# Designing a minibinder for a predicted ester cyclase from Halobacteria

Target sequence: MSDTTMTDQKQIVQESEHEAWNEGNVDAYDEVYSTEYVLHSPLGDQELADVKETIEAVRAGNADFEFAIMDVVGEGNKVVLRYTMAGTNTGPSLLTEEPTGKSWEASGISIYRFEDGTIIEQWDNFDYLSVLQQLGQIPSDPTESSQ

Starting binder sequence: SLYEIAVRFIVFIYSMRIYFETRRAERRLARVDAAGGGGDAERRRARIERDLADYLPEALREKAEELERAEELR

Predicted complex (target, then binder):
Amino acid sequence: MSDTTMTDQKQIVQESEHEAWNEGNVDAYDEVYSTEYVLHSPLGDQELADVKETIEAVRAGNADFEFAIMDVVGEGNKVVLRYTMAGTNTGPSLLTEEPTGKSWEASGISIYRFEDGTIIEQWDNFDYLSVLQQLGQIPSDPTESSQ
Amino acid sequence: SLYEIAVRFIVFIYSMRIYFETRRAERRLARVDAAGGGGDAERRRARIERDLADYLPEALREKAEELERAEELR
């Protein structure tokens, strides 16, 4: 039974994330995310409106922004996505007071939980520290040679 | 140092958590205003404002403590 359902779940995650992050079509989420959706993140719990606003802000501040899916794994009612994000900080950013002109790349992992055919809950861990270090907002690894 | 990295990152985390909690409250208040008035609207507005007020003092205290640590690293 579940091979077709699991294939659909993996496809929903991959297509909606591509449409939103790479194409800017955040409204694609409305067809596949529950009205009860919650995202659990190191930055606190967020609702779908927060996610949409974040995508719009990141894309506006990084004209070359790219979201790449590296692995998709599924079991039961959950899909796991391993991804990377990359950009160049040339515009406004929540991560900086001023644009830095610096490029960045970092990875993350998300788990999506399906209920009744829609995504209702997500757990995300993205490497915010690495991005902040690459953008010069937090000191680099103290074991690196810089002199 | 690792200590400087950790303190600055914790400040970032709390700043973003405060940001998102504030945004959520703002959207909820906007929906109450759009739905129209009445006693129920006033009660919902008061609840939303109270929940945010209860959240902010603790979050602000935690952020202030981390900022003091970051200032000490200067």

All structures and outcomes here are computed rather than measured, with each effect drawn from a comparison of predicted interfaces.

## The middle of the binder's first helix

Round 1. Binder F12 packs against target L43, L95, Y128 and L132, and binder F20 against target L43, Q46 and D50. Are F to W at position 12 and F to L at position 20 likely to strengthen binding?

Prediction: No, the pair is probably neutral, so the starting design remains the reference, the best so far. W12 keeps the same partners, while L20 reaches only target L43. New salt bridges, from binder R24 to target D50 and binder R28 to target E47, may offset the smaller contact.

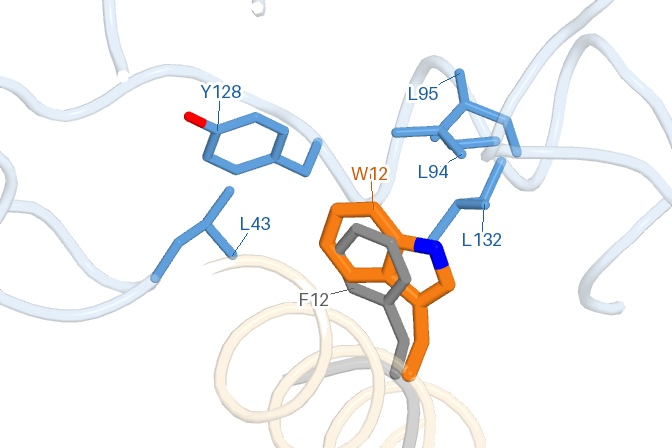
F to W at position 12 beside target L43, L95, Y128 and L132, with the old side chain gray, the new one orange and target residues blue. These views use one predicted model apiece and draw its polar contacts as dashes; the description keeps to bonds found in a majority of the models.

Round 2. Near F20, binder R27 forms salt bridges with target E47, D50 and E53 and rests against A49. Is a variant with F to Y at position 20 and R to L at position 27 a poorer binder than the reference?

Prediction: Yes, a much poorer one. It cannot be placed reliably on the target, so its contacts are unknown. Leucine cannot pair with acidic side chains, which is a plausible cause, though the tyrosine may contribute.

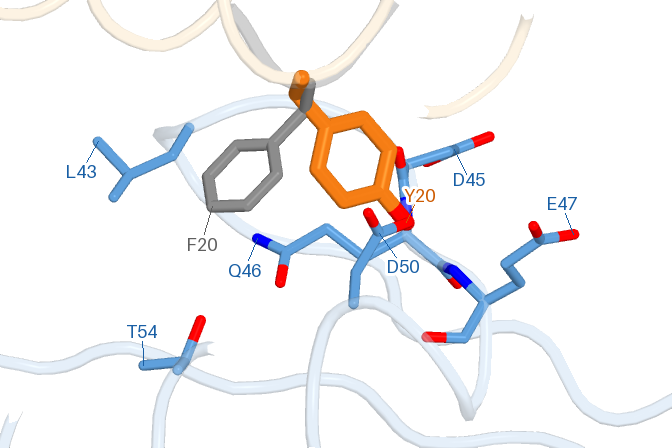
F to Y at position 20, overlaid on the earlier pose near target L43, Q46 and D50.

Round 3. Do F to Y at position 20 and R to V at position 27, replacing the same ring and salt bridges, affect binding at all?

Prediction: Yes, they weaken it greatly, and the binding arrangement is again uncertain. Valine also lacks arginine's charge and reach, but the tyrosine shared with round 2 remains a possible cause.

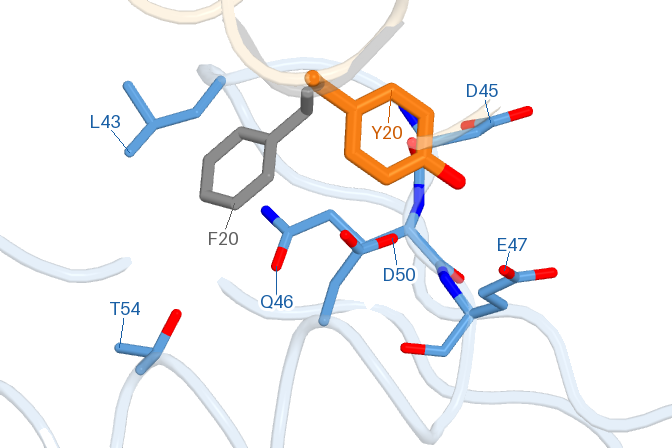
F to Y at position 20, superimposed on the earlier pose beside target L43, Q46 and D50.

Round 4. Binder F12 sits among target L43, L95, Y128 and L132, while binder E49, on the second helix, has no lasting target contact. How does affinity respond to F to W at position 12 with E to R at position 49?

Prediction: Affinity rises, and both mutations enter the reference. W12 keeps the old partners, binder I13 eases away from target P42, and R49 makes no steady contact. The larger ring may fill the hydrophobic pocket better, or the charge reversal may suit this acidic target. Neither mutation can be credited alone.

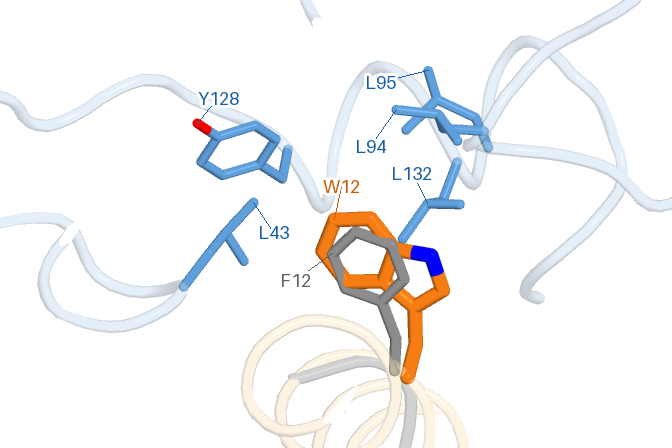
F to W at position 12 among target L43, L94, L95, Y128 and L132.

Round 5. Binder I13 now only grazes target P42 and L43, while binder F20 covers target L43, Q46 and D50. Are I to L at position 13 and F to H at position 20 likely to strengthen binding?

Prediction: No, they probably weaken it sharply. L13 packs against target P42, but H20 retains only Q46, and binder L2 loses its backbone hydrogen bond to target P142. The more polar histidine may be a poor cover for target L43.

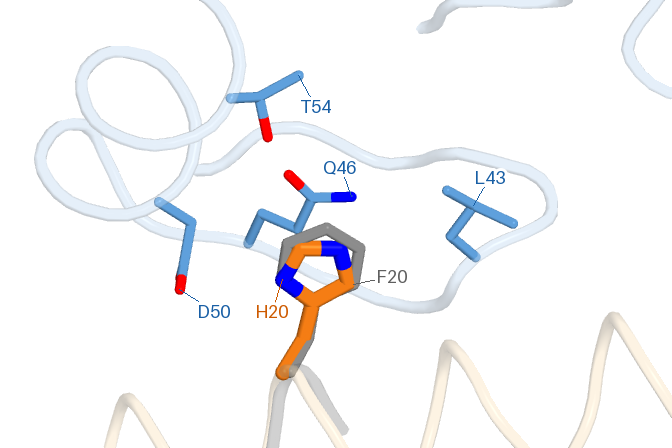
F to H at position 20 with target L43, Q46, D50 and T54.

Round 6. Binder F20 and R27 both meet target D50, one by packing and the other by charge. Do F to L at position 20 and R to Y at position 27 make a poorer binder?

Prediction: Yes, far poorer, with no dependable placement on the target. Since L20 is tolerated in round 1, losing the arginine's salt bridges is the likelier cause.

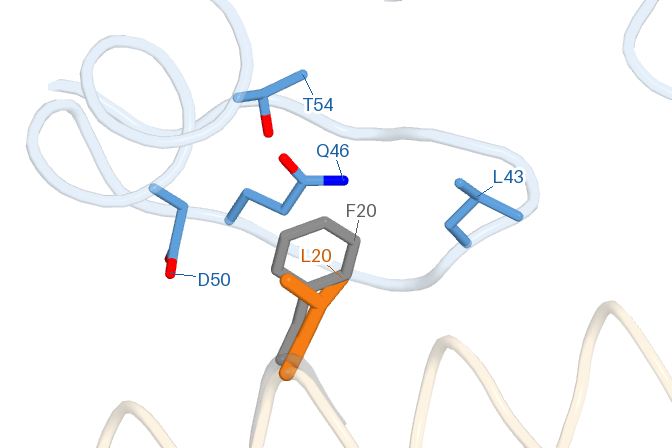
F to L at position 20, laid over the earlier pose near target L43, Q46 and D50.

Round 7. Binder R23, a helical turn beyond F20, forms a salt bridge with target E53. Do F to I at position 20 and R to W at position 23 do anything to binding?

Prediction: Yes, they weaken it severely. I20 packs against target L43 and Q46 but misses D50. W23 touches and hydrogen-bonds to target E53, yet a neutral ring probably substitutes poorly for a charge pair. Either change could be responsible.

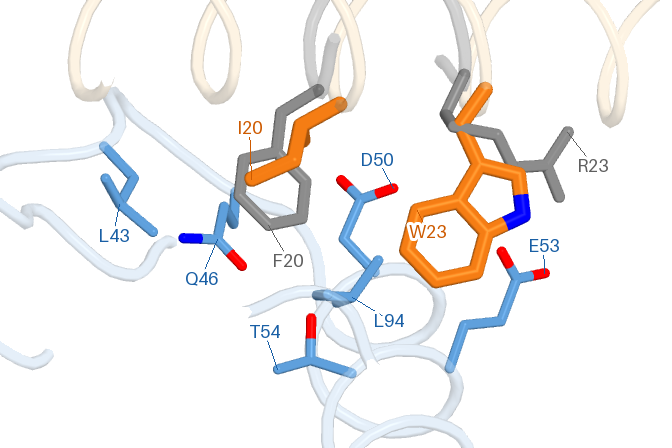
F to I at position 20 and R to W at position 23 near target L43, Q46, D50 and E53.

## The binder's N-terminal turns and their neighbors

Round 8. Binder L2 packs against target P142 and shares a backbone hydrogen bond with it, while binder Y19 leans on target L94. What happens to affinity with L to M at position 2 and Y to R at position 19?

Prediction: Affinity holds steady, and the reference stays. M2 preserves both interactions, whereas R19 hardly reaches target L94. The tyrosine's contact therefore seems dispensable.

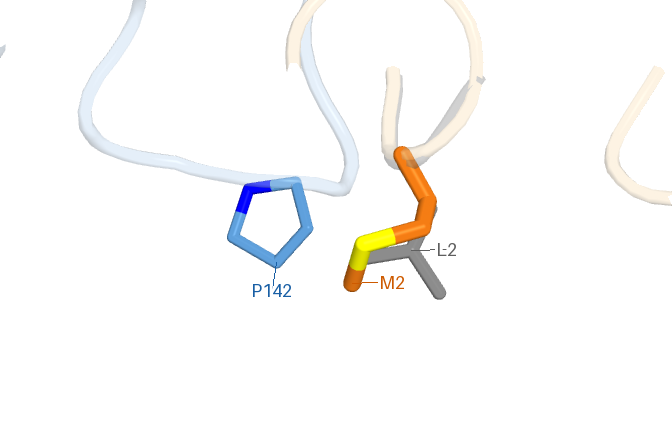
L to M at position 2 next to target P142.

Round 9. Binder L2 rests on target P142, and binder R8 hydrogen-bonds to the backbone of target Q137 while lying against I138 and P139. Are L to F at position 2 and R to Y at position 8 likely to strengthen binding?

Prediction: No, they are probably neutral. F2 behaves like the leucine, and Y8 keeps the packing without the hydrogen bond, suggesting that this bond adds little.

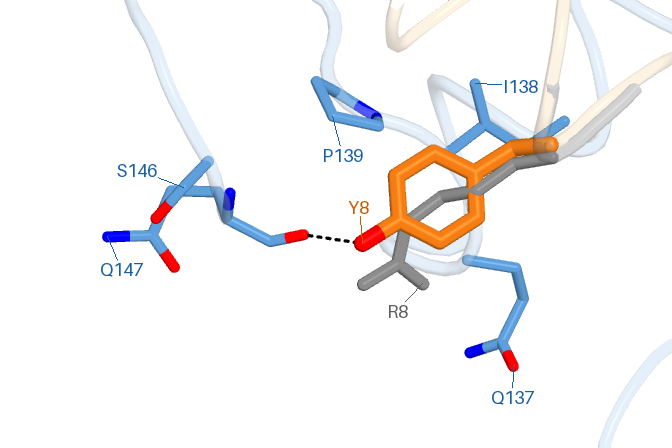
R to Y at position 8 beside target Q137, I138 and P139.

Round 10. Binder I13 skims target P42 and L43, and binder R17 hydrogen-bonds to the backbone of that proline and packs against that leucine. Is a variant with I to Q at position 13 and R to I at position 17 a poorer binder?

Prediction: Yes, by a wide margin. I17 still touches target L43, and Q13 takes over hydrogen bonding to the P42 backbone. With similar interactions surviving, the contacts do not readily explain so large a loss.

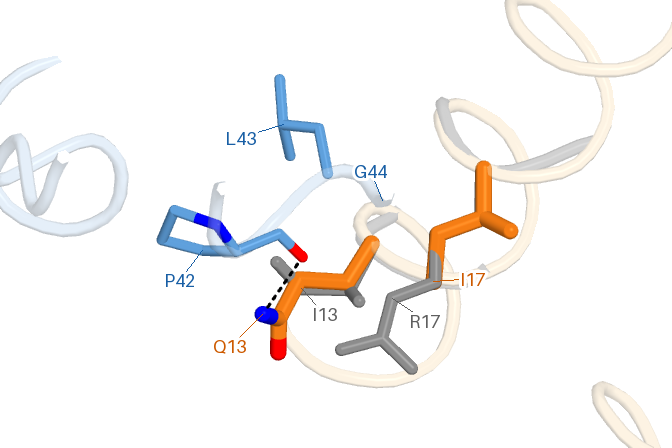
I to Q at position 13 and R to I at position 17 by target P42, L43 and G44.

Round 11. Binder I5 nestles among target L129, I138, P139 and P142, and binder F20 lies over target L43, Q46 and D50. Do I to K at position 5 and F to K at position 20 alter binding?

Prediction: Yes, they weaken it. K5 loses target L129 and P142, and binder L2 also lets go of P142. K20 keeps target L43 and Q46 and adds a hydrogen bond to T54. A charge in the nonpolar site at position 5 may loosen this end of the helix, though K20 could share the blame.

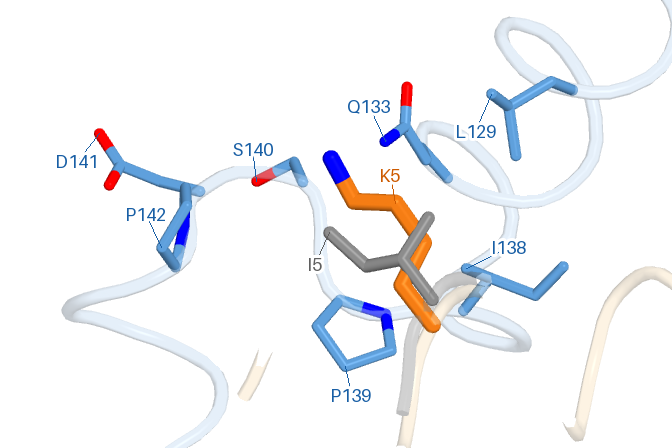
I to K at position 5 near target L129, I138, P139 and P142.

Round 12. Binder F9 packs against target Y128, L129, L132 and I138, while binder R27 pairs with target E47, D50 and E53. How does affinity change with F to Y at position 9 and R to L at position 27?

Prediction: Affinity falls steeply. Y9 keeps the ring's partners, but L27 merely brushes target A49 and D50. The lost salt bridges are the likelier cause, and a new one from binder R31 to target E47 does not rescue the variant.

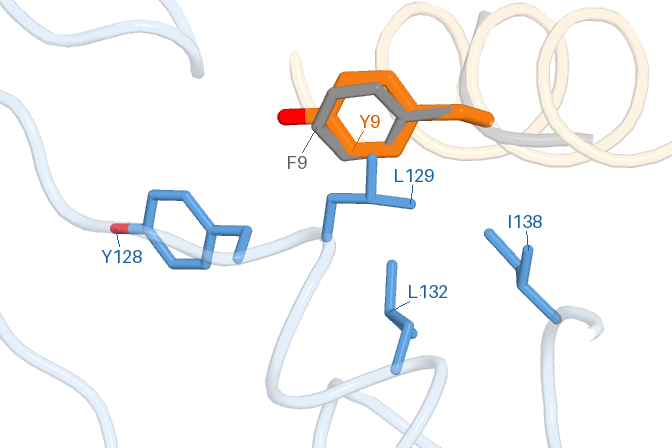
F to Y at position 9 among target Y128, L129, L132 and I138.

Round 13. Binder R8 meets target Q137, I138 and P139, next to the hydrophobic site of binder F9. Are R to Y at position 8 and F to N at position 9 likely to strengthen binding?

Prediction: No, they probably weaken it. Y8 lies against target L132, Q137 and I138, N9 scarcely reaches L129, and binder I5 loses target I138. Since Y8 is tolerated in round 9, the small polar asparagine probably hurts by leaving the site unfilled.

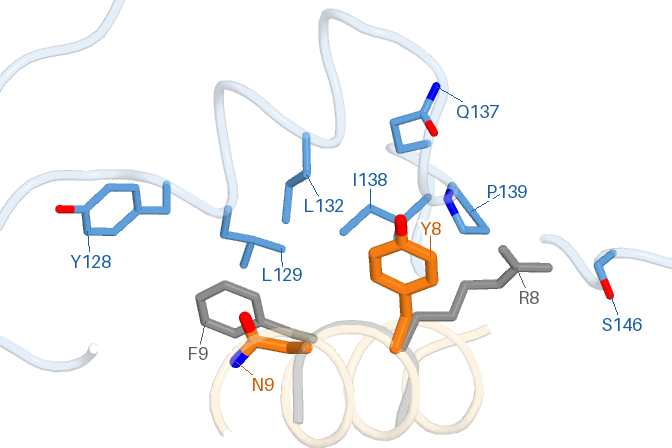
R to Y at position 8 and F to N at position 9 with target Y128, L129, L132, Q137 and I138.

## The center and edges of the interface

Round 14. Binder R8 bonds to the backbone of target Q137, and binder F20 packs against target L43, Q46 and D50. Do R to D at position 8 and F to L at position 20 make a poorer binder?

Prediction: No, an equivalent one, and the reference is unchanged. D8 touches only target I138, so position 8 appears forgiving. L20 holds target L43 and Q46, and as in round 1, binder R24 gains a possibly compensating salt bridge to target D50.

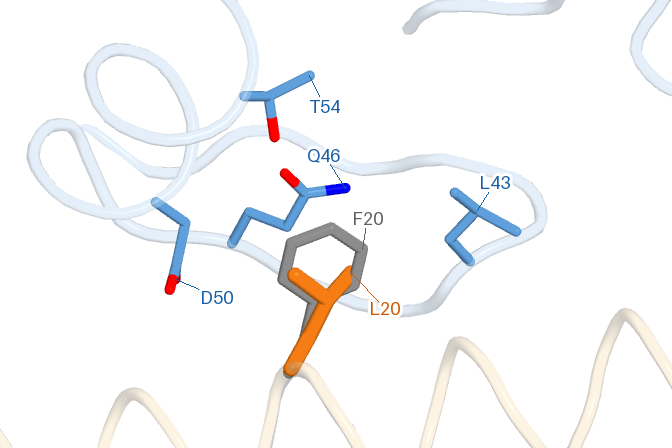
F to L at position 20 beside target L43, Q46, D50 and T54.

Round 15. Neither binder R31, on the first helix, nor binder P57, on the second, stays in contact with the target. Do R to E at position 31 and P to A at position 57 affect binding at all?

Prediction: Yes, they strengthen it, and both join the reference. Neither new residue makes steady contact, but binder R28 gains a salt bridge to target E47. Alanine may stabilize the second helix, or E31 may reposition nearby arginines. These possible effects are indirect and cannot be separated here.

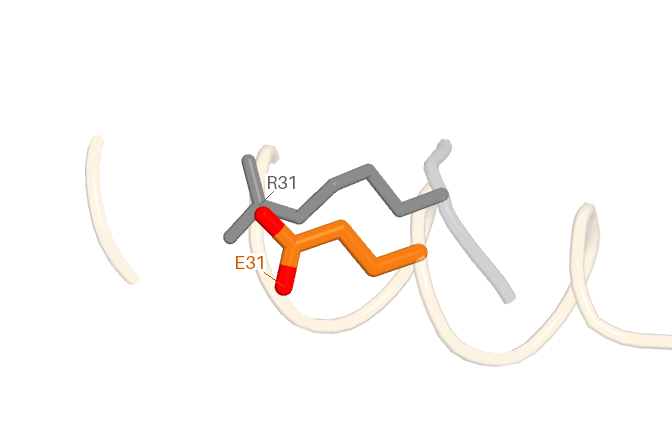
R to E at position 31, with no target residue near enough to draw.

Round 16. Binder W12 sits among target L43, L95, Y128 and L132, and binder F20 spans target L43, Q46 and D50. What do W to Q at position 12 and F to A at position 20 do to affinity?

Prediction: Affinity drops sharply. Q12 hydrogen-bonds to the backbone of target L94 but packs only against L132, and A20 is almost out of reach. Binder I5 also loses target L129, and binder R24 its bond to the backbone of target D45. Removing both rings probably sacrifices too much hydrophobic burial.

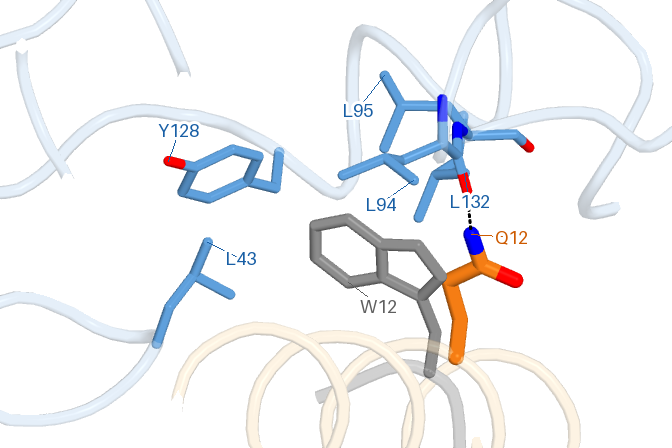
W to Q at position 12 among target L43, L94, L95, Y128 and L132.

Round 17. Binder R23 pairs with target E53, just past the patch that binder F20 covers. Are F to I at position 20 and R to P at position 23 likely to strengthen binding?

Prediction: No, they probably weaken it greatly. I20 keeps the ring's partners and binder R24 gains a salt bridge to target D50, but P23 makes no lasting contact. Proline removes a charge pair and may distort the helix. Round 7 also includes I20, so the isoleucine cannot be cleared.

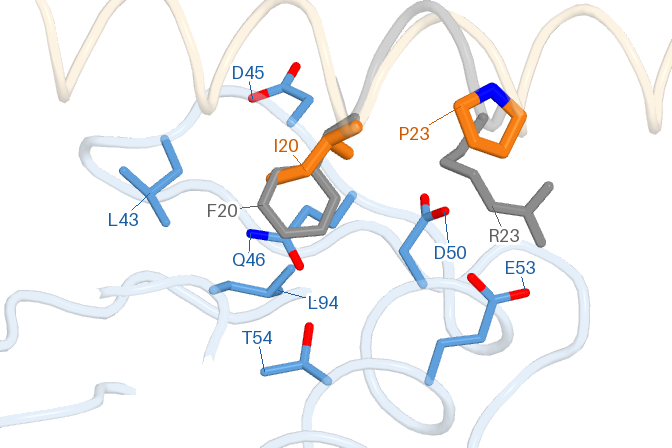
F to I at position 20 and R to P at position 23 near target L43, Q46, D50 and E53.

Round 18. Binder L2 holds target P142, and binder I13 lightly touches target P42 and L43. Is a variant with L to S at position 2 and I to V at position 13 a poorer binder?

Prediction: No, it is about equal, and the reference stands. S2 has no steady contact, while V13 remains as marginal as the isoleucine. Neither original side chain seems to contribute much.

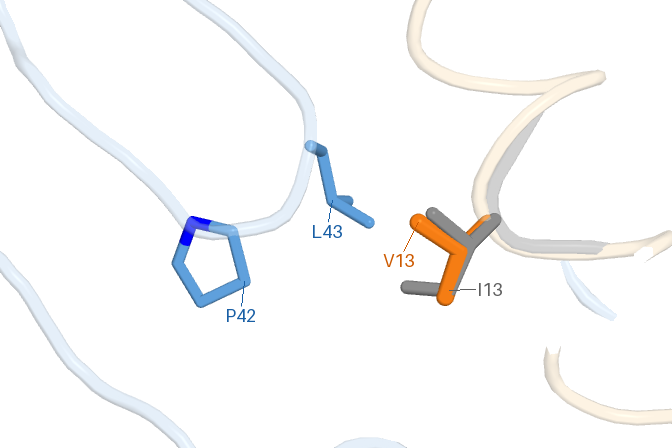
I to V at position 13 next to target P42 and L43.

Round 19. Binder F9 fills the site at target Y128, L129, L132 and I138, and binder R27 bridges target E47, D50 and E53. Do F to M at position 9 and R to H at position 27 change binding?

Prediction: Yes, they weaken it severely. M9 keeps the same partners, but H27 offers only a hydrogen bond to target E53. Binder E4 and R24 also lose their holds on target S146 and D45, respectively. Histidine, shorter and mostly uncharged, probably cannot stand in for arginine.

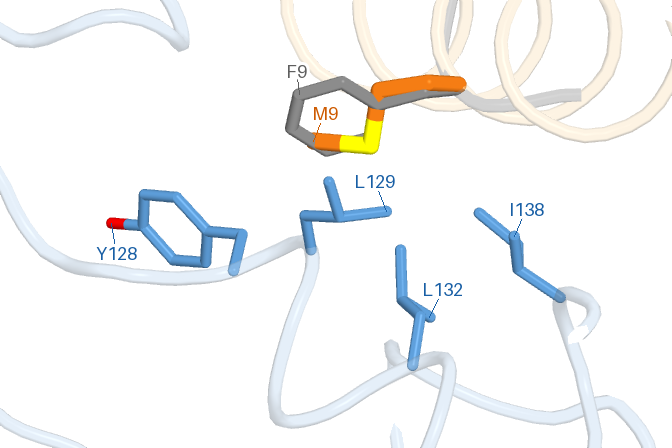
F to M at position 9 with target Y128, L129, L132 and I138.

## What the target wants

The best design comes from round 15 and carries F to W at position 12, R to E at position 31, E to R at position 49 and P to A at position 57. It is predicted to bind far better than the starting design, with a confidently modelled interface.

Final binder sequence: SLYEIAVRFIVWIYSMRIYFETRRAERRLAEVDAAGGGGDAERRRARIRRDLADYLAEALREKAEELERAEELR

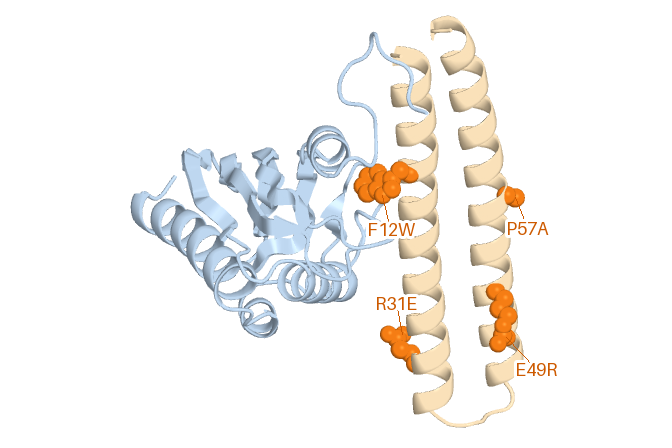
The final complex, with the target pale blue, the binder pale orange and side chains that differ from the start as orange spheres.

The predictions favor a helix with a hydrophobic stretch followed by a basic one, though paired mutations make each position's role an inference. Binder I5, F9 and W12 supply nonpolar bulk against target L43, L95, Y128, L129, L132 and I138. Position 20 suits phenylalanine or leucine over target L43. Variants with small or polar replacements at these sites all fare worse.

The clearest preference is for arginine at binder position 27, facing target E47, D50 and E53, since every variant lacking it has much lower predicted affinity. Binder R23, paired with target E53, and R17, bonded to the backbone of target P42, also appear worth keeping.

Binder positions 2, 8 and 19 tolerate varied side chains, and position 13 accepts valine. Positions without direct contact deserve attention too. Above all, the predictions argue against stripping positive charge from positions 23 and 27 or giving up hydrophobic packing for an isolated hydrogen bond.